The starting design is a nanobody (VHH) against a type II toxin-antitoxin VapC family toxin from Hymenobacter sp. Every structure and binding outcome here is predicted from modelled complexes, not measured.

Target sequence: MSGRFLLDTNIIIAFLGREPAVLAHLTQAEYFAISCITAGELRYGAHNSGRVEANPHRIDELLRDAIVLGYDEQTSDLYARCKINLKRKGRPINENDLWIAATAMQHGLTLVSRDNDFAATDNLSLVRW

Starting nanobody: QVQLVESGGGSVQAGGSLRLSCAASGNTGLLLAMGWFRQGPGKEREGVASIILADGSTYYTDSVKGRFTISQDNAKNTIYLQMNSLKPEDTAMYFCAGKGLGGLLRNGEESYRYWGRGTQVTVSS

Computed backbone of the complex, before any changes:
């Protein structure tokens, strides 16, 4: 069954490394995008030069091809609701992850992430590839 | 950047066969799919066949089903178009095209970022 996904940074790195499972999932997807937060993380990693598979030229080409979702007032409302809910559970997550989760909820996308920190987030559709 | 180079075009009599090749070079890790388009005299460019590189899934436009076969050799970063039972209306410039991550939910020509220069196929009656 095809799906509509928001891809986390580690999934994009895995795509660039040609991991078979990630490639197979991407060929079955109906829709995928990344957040502007993930785009920022990828650009930062490329400038940091410690990632051979993610050099600046590769990242620039990838981002021209990708659907990159920004954020707006609806995103900020979802961010705030997500943050207070996690605080009340005693399960805070970092700011970048909060914005990524809010982007996924805003657009009705399933977040694809290898990060266990997202598991406590209510109303977030989440899969691990 | 990705470079795509077609070869194998030429002239053939109706009913004949040709095999086109498209070799990809450069940053080929960005490619998710490849395919063939064609543009006949006085016509708009149209999709012919495509292949998903990861699993080999194929798609064909109706006018070529049963006659054309797209395939790949991943070790050589190359796709092929075997064209059998050629007709004069198959006469066209054939282009290889490549699709990366950003080609989501888009069909047709606009979803393809990378393009070759084309190879001419002429089918005489």
């Amino acid at each position: 069954m095809s799906g509509r996904f928001l891809l986390d940074t580690n999934i994009i790195i895995a795509f660039l490394g040609r991991e078979p499972a990630v490639l197979a999932h991407l060929t079955q997807a109906e829709y995928f995008a990344i957040s502007c937060i993930t785009a920022g993380e990828l650009r930062y990693g490329a400038h940091n030069s410690g990632r051979v598979e993610a050099n600046p030229h590769r990242i620039d080409e990838l981002l021209r091809d990708a659907i990159v979702l920004g954020y707006d007032e609806q995103t900020s409302d979802l961010y705030a609701r997500c943050k207070i809910n996690l605080k009340r559970k005693g399960r805070p997550i970092n700011e970048n992850d909060l914005w990524i989760a809010a982007t996924a909820m805003q657009h009705g996308l399933t977040l694809v992430s290898r990060d266990n920190d997202f598991a406590a987030t209510d109303n977030l559709s989440l899969v691990r590839w | 950047q990705v470079q795509l180079v077609e070869s194998g075009g030429g002239s053939v009599q109706a009913g004949g066969s040709l095999r086109l090749s498209c070799a990809a070079s450069g940053n080929t890790g960005l490619l998710l799919a490849m395919g063939w388009f064609r543009q006949g005299p006085g016509k708009e460019r149209e999709g012919v066949a495509s292949i998903i590189l990861a699993d080999g899934s194929t798609y064909y436009t109706d006018s070529v089903k049963g006659r054309f076969t797209i395939s790949q050799d991943n070790a050589k970063n190359t796709i092929y178009l075997q064209m059998n039972s050629l007709k004069p209306e198959d006469t066209a410039m054939y282009f290889c095209a490549g699709k990366g991550l950003g080609g989501l939910l888009r069909n047709g020509e606009e979803s393809y970022r990378y393009w070759g220069r084309g190879t001419q196929v002429t089918v005489s009656s």

Numbering runs sequentially along each chain, without an antibody scheme. In CDR1, Asn27 hydrogen-bonds to target Arg58, Leu30 lies against target Glu61 and Leu62, and the backbone bonds to target Arg18. CDR2 rests on target Leu23 and Thr27. In CDR3, Leu101 meets target Leu26, Phe32 and Leu62, while Arg113 forms a salt bridge with target Asp65 beside target Arg64. Every mutation is in the nanobody, and each mutant is compared with the parent, the best design so far.

Problem: Would p.Asn27His strengthen the modelled grip on the target?

Solution: No, predicted binding stays roughly where it was. Asparagine's hydrogen bond to target Arg58 gives way to one from histidine to target Glu61, and the ring leans on target His57 and Arg58. The trade seems even, and the parent stays.

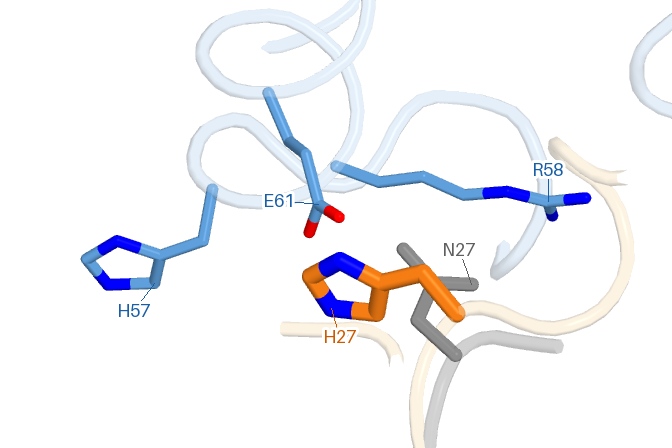
Position 27 in p.Asn27His, with the old side chain gray, the new one orange, and target His57, Arg58 and Glu61 blue. These views use one predicted model apiece and draw its polar contacts as dashes; only those that persist from model to model count as bonds in the text.

Problem: Should p.Gly103Ala + p.Leu104Met go into affinity maturation?

Solution: They are optional, as predicted binding seems unaffected. Gly103 only grazes target Asp65, and alanine finds no lasting partner. Methionine, like leucine, merely brushes target Tyr31. Neither mutation is kept.

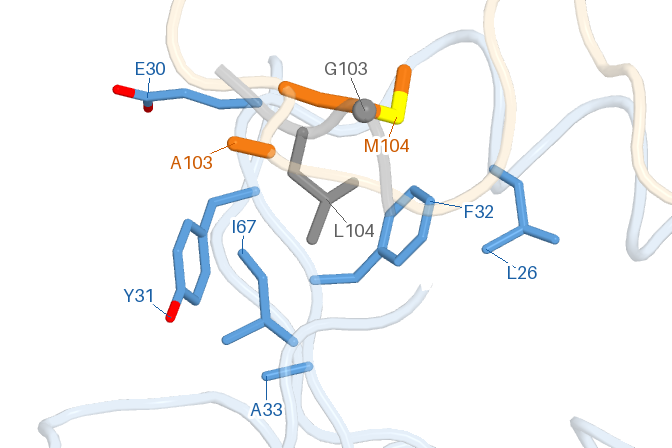
The p.Gly103Ala + p.Leu104Met sites with target Glu30, Tyr31, Phe32 and Ile67.

Problem: Can you check whether p.Gly102Arg + p.Leu105Ile gives the target a stronger partner?

Solution: No, the prediction is an equivalent one. Position 102 gives up its backbone bond to target Asp65 for glancing contacts, and isoleucine loses leucine's hold on target Glu30 and Tyr31. These losses do not explain the unchanged outcome. The parent stays.

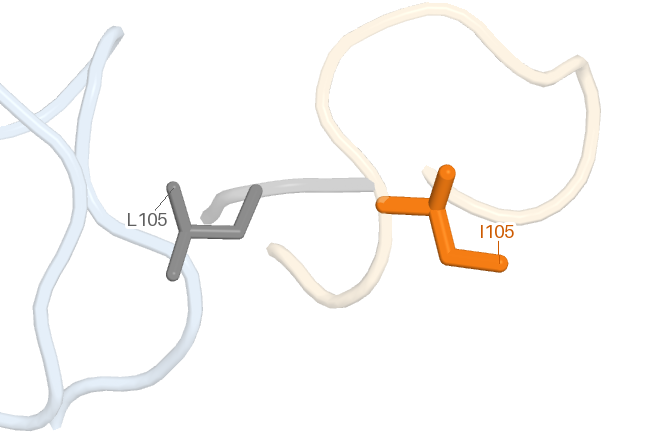
The p.Leu105Ile site, with the old binder laid onto the new pose and no target residue near enough to draw.

Problem: Is p.Lys99Arg + p.Gly102Arg affinity-enhancing, affinity-reducing or affinity-neutral?

Solution: It is predicted to be strongly affinity-enhancing. Lys99 has no stable contact, whereas Arg99 skims target Leu26, Thr27 and Phe32. Arg102 retains a backbone hydrogen bond to target Asp65 and brings positive charge near that acid. These modest changes hardly explain so large a gain, and this mutant cannot divide the credit. Both mutations enter the parent.

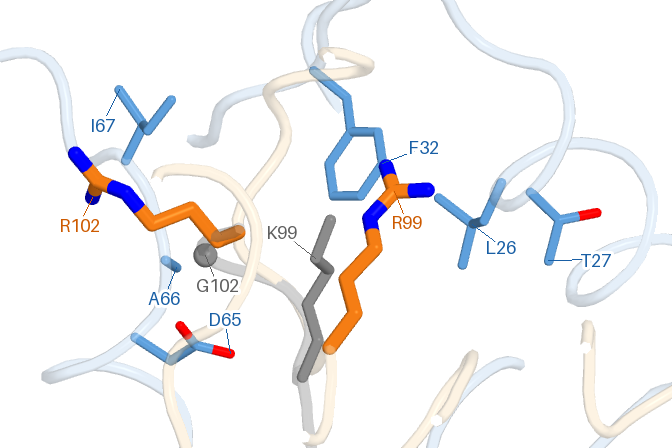
The p.Lys99Arg + p.Gly102Arg sites with target Leu26, Thr27, Phe32 and Asp65.

Problem: Would p.Arg113Gly tighten the nanobody's hold?

Solution: Yes, predicted binding strengthens greatly. Arg113 lies against target Asp65 but close to the like charge of target Arg64. Glycine hardly reaches the target, while the nanobody's Arg102 and Tyr114 settle against Asp65. Relief of repulsion or crowding is a plausible cause. This mutant becomes the parent.

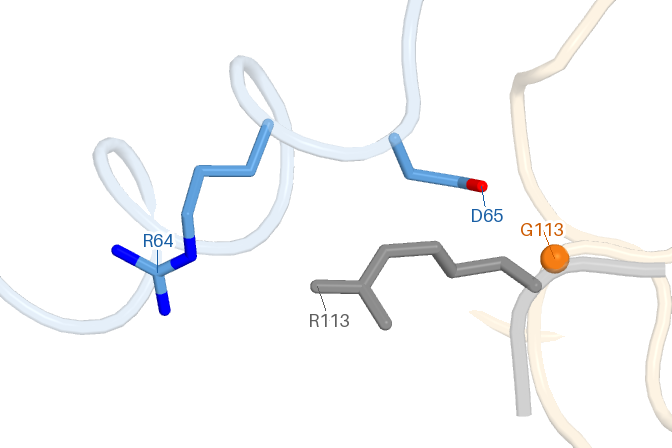
The p.Arg113Gly site with target Arg64 and Asp65.

Problem: Does p.Leu32Trp belong in the maturation round?

Solution: No, it is predicted to undermine binding severely. In CDR1, Leu32 nestles among target Phe15, Leu23, Leu26 and Thr27. With tryptophan, the complex cannot be modelled reliably, so its contacts are unknown. The large ring is probably too much for this mostly hydrophobic spot, and leucine stays.

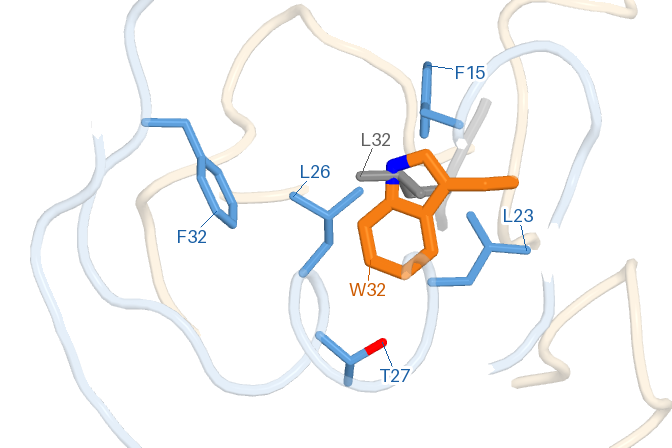
The p.Leu32Trp site with target Phe15, Leu23, Leu26 and Thr27.

Problem: Does p.Leu105Met offer the target a stronger partner than the parent?

Solution: No, an equivalent one is expected. Both side chains rest on target Glu30, although the mutant lacks leucine's backbone bond to it. This loop contact seems to tolerate either, and the parent is unchanged.

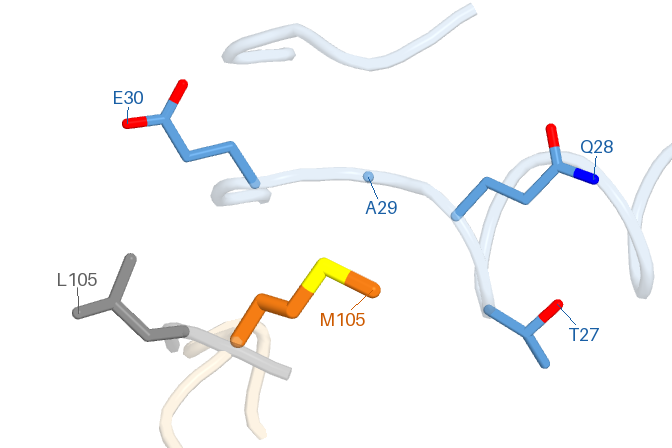
The p.Leu105Met site with target Ala29 and Glu30.

Problem: How would you categorise the effect of p.Tyr114Arg on affinity?

Solution: It is predicted to be affinity-reducing. Tyrosine lies against target Asp65, whereas arginine forms salt bridges with both Glu61 and Asp65. However, the nanobody's Leu101 loses its backbone bond to Asp65, and its Leu32 slips off target Leu23 and Thr27. The new charge pairs apparently fail to repay the disturbance, so tyrosine stays.

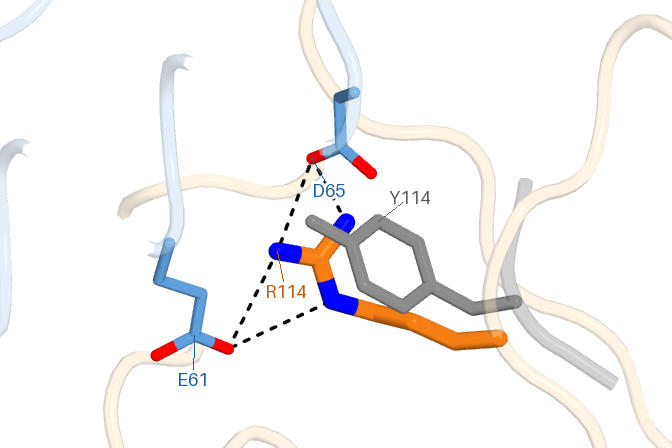
The p.Tyr114Arg site with target Glu61 and Asp65.

Problem: Would p.Arg99Thr firm up the grip?

Solution: No, the modelled grip weakens. Arginine only brushes target Thr27, and threonine makes no lasting contact. Farther along CDR3, Gly103 loses its backbone bond to target Phe32 and Leu104 leaves target Ile67. This suggests that Arg99, which is retained, helps position the loop.

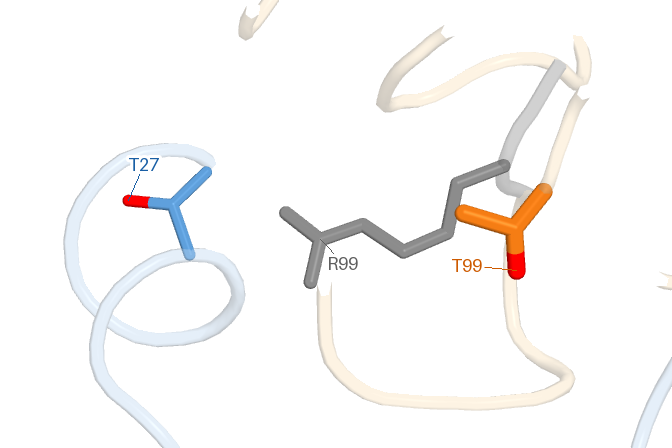
The p.Arg99Thr site with target Thr27.

Problem: Should p.Leu101Phe go forward into maturation?

Solution: No, it seems to undermine predicted binding. Leucine fits against target Phe15, Phe32, Leu62 and Ala66. Phenylalanine also reaches target Leu7, Ile12 and Leu26, but the neighbouring Arg102 loses packing and a backbone bond with target Asp65. The larger ring may fill the pocket at the expense of the loop's fit.

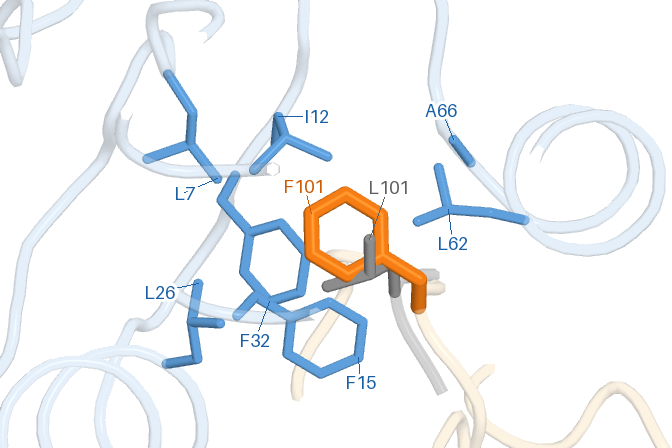
The p.Leu101Phe site with target Leu7, Ile12, Phe15, Leu26, Phe32, Leu62 and Ala66.

Problem: Could you check whether p.Tyr114His makes a stronger partner?

Solution: No, the prediction is a weaker one. Histidine keeps tyrosine's contact with target Asp65 and adds a hydrogen bond, but the nanobody's Leu101 and Arg102 both lose their backbone bonds to that residue. As with arginine, a new polar contact here seems to displace more useful ones. Tyrosine remains.

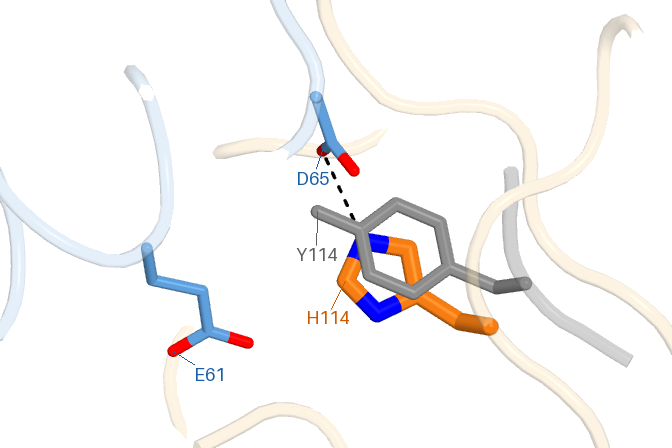
The p.Tyr114His site with target Glu61 and Asp65.

Problem: Does p.Gly113Lys enhance affinity, reduce it or leave it alone?

Solution: It is predicted to reduce affinity sharply. Lysine presses on target Asp65, which glycine only grazes, while the nanobody's Tyr114 loses its packing there and Arg102 its backbone bond. Like the original arginine, lysine is long and positive, so either bulk or charge near target Arg64 could be responsible. Glycine stays.

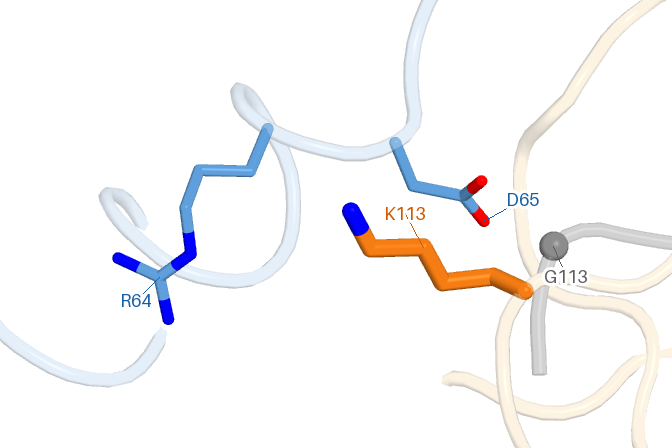
The p.Gly113Lys site with target Arg64 and Asp65.

Problem: Would p.Ala54Gly strengthen the hold on the target?

Solution: No, the predicted hold is far weaker. In CDR2, alanine's methyl group sits on target Leu23, whereas glycine only skims Pro20 and Leu23. Lost packing and a more flexible loop may both contribute. The mutation is dropped.

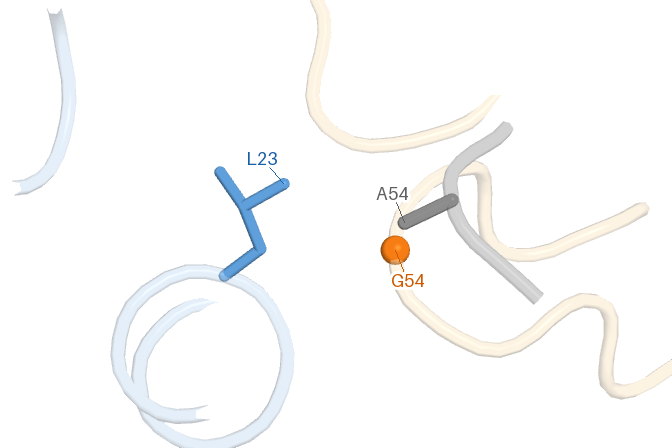
The p.Ala54Gly site with target Leu23.

Problem: Should p.Gly103Ala, on its own, join the maturation round?

Solution: No, it is expected to undermine binding. In this parent, Gly103 pairs backbone to backbone with Phe32 on a target strand. Alanine replaces that bond with packing, and the nanobody's Leu105 loses its packing on target Glu30. The earlier neutral mutant containing Ala103 came from a parent without this bond, which may explain the difference.

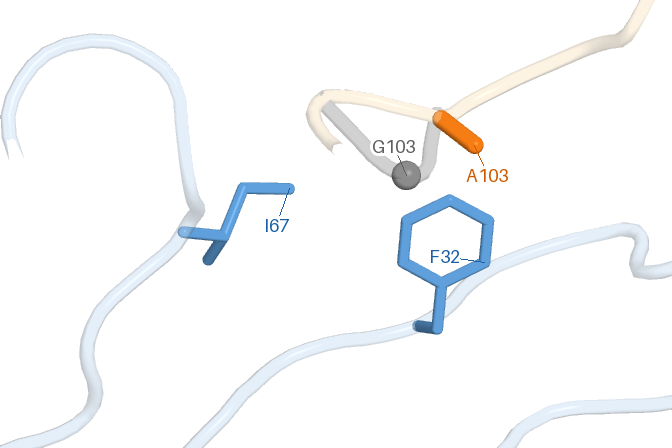
The p.Gly103Ala site with target Phe32 and Ile67.

Problem: Does the target gain a stronger partner from p.Arg102Gln?

Solution: No, a much weaker one is predicted. Arg102 now engages target Asp65 through packing, a backbone hydrogen bond and a salt bridge. Uncharged glutamine only brushes target Phe32, Asp65 and Ile67. This single mutation supports a major role for Arg102 in the current parent, which stays.

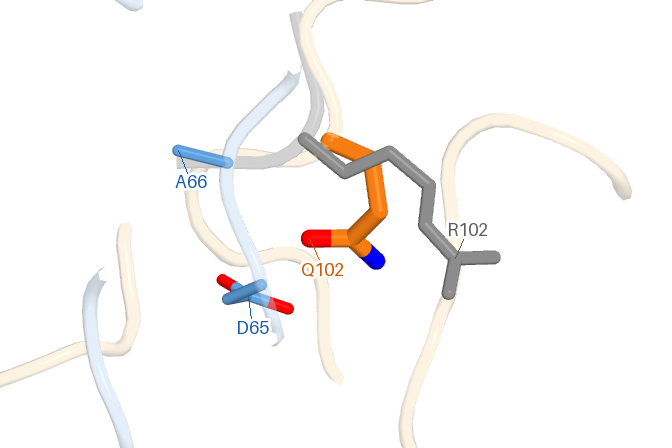
The p.Arg102Gln site with target Asp65 and Ala66.

Problem: Is p.Arg106Thr affinity-enhancing, affinity-reducing or affinity-neutral?

Solution: It is predicted to be affinity-neutral. Arginine's hydrogen bond to the backbone of target Gln28 disappears, and threonine supplies no replacement. That bond seems dispensable, and the parent is unchanged.

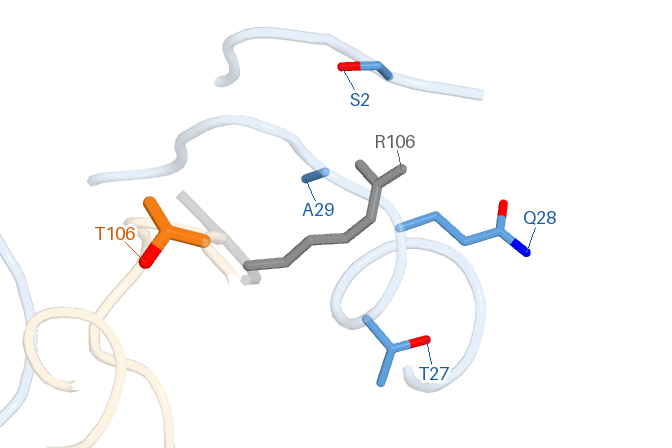
The p.Arg106Thr site with target Thr27, Gln28 and Ala29.

Problem: Would p.Ala54His improve how the nanobody grips the target?

Solution: Yes, it strengthens predicted binding. Histidine keeps alanine's contact with target Leu23 and extends to Thr27, although the nanobody's Leu32 lets go of Leu23. Together with the glycine result, this suggests that covering more of this helix helps. The mutation is kept.

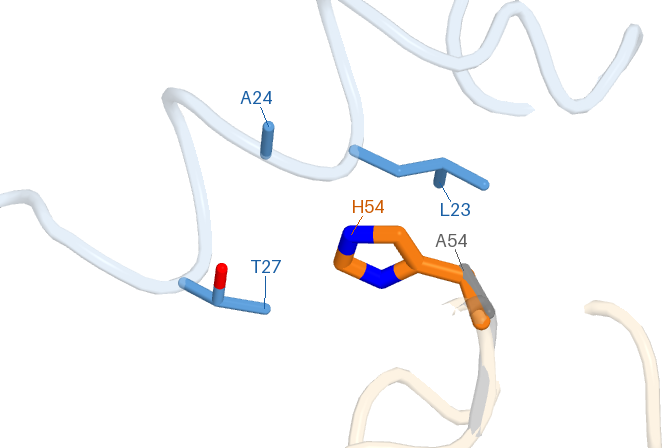
The p.Ala54His site with target Leu23, Ala24 and Thr27.

The best design overall is p.Ala54His + p.Lys99Arg + p.Gly102Arg + p.Arg113Gly. It is predicted to bind far better than the start, with a confidently modelled interface.

Final nanobody: QVQLVESGGGSVQAGGSLRLSCAASGNTGLLLAMGWFRQGPGKEREGVASIILHDGSTYYTDSVKGRFTISQDNAKNTIYLQMNSLKPEDTAMYFCAGRGLRGLLRNGEESYGYWGRGTQVTVSS

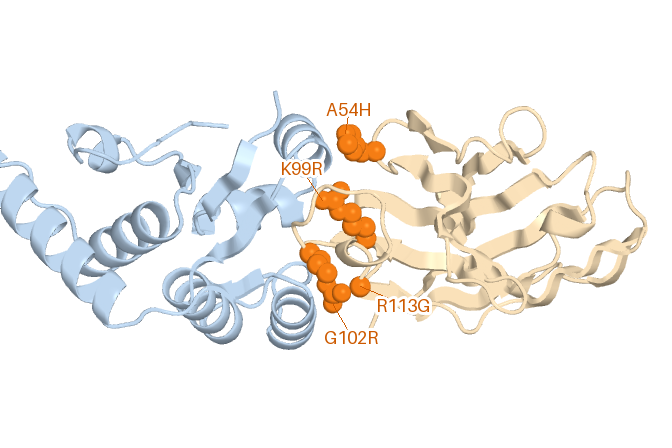
The whole final complex, with the target pale blue, the nanobody pale orange and the side chains that differ from the start as orange spheres.

For this target, the predictions favor leucines at nanobody positions 32 and 101, against the hydrophobic patch around target Phe15, and histidine at 54, spanning target Leu23 and Thr27. Around target Asp65, they favor Arg102 for the salt bridge, Tyr114 for packing and Gly113 to leave room. Gly103 suits backbone pairing with target Phe32, and Arg99 appears to support that loop. Positions 27, 105 and 106 seem more forgiving.

The predictions argue against large aromatics at 32 or 101, long positive side chains at 113, glycine at 54, and trimming or neutralising the arginines at 99 and 102. They also discourage extra contacts at 103 or 114 that come at the cost of CDR3's backbone hydrogen bonds to the target.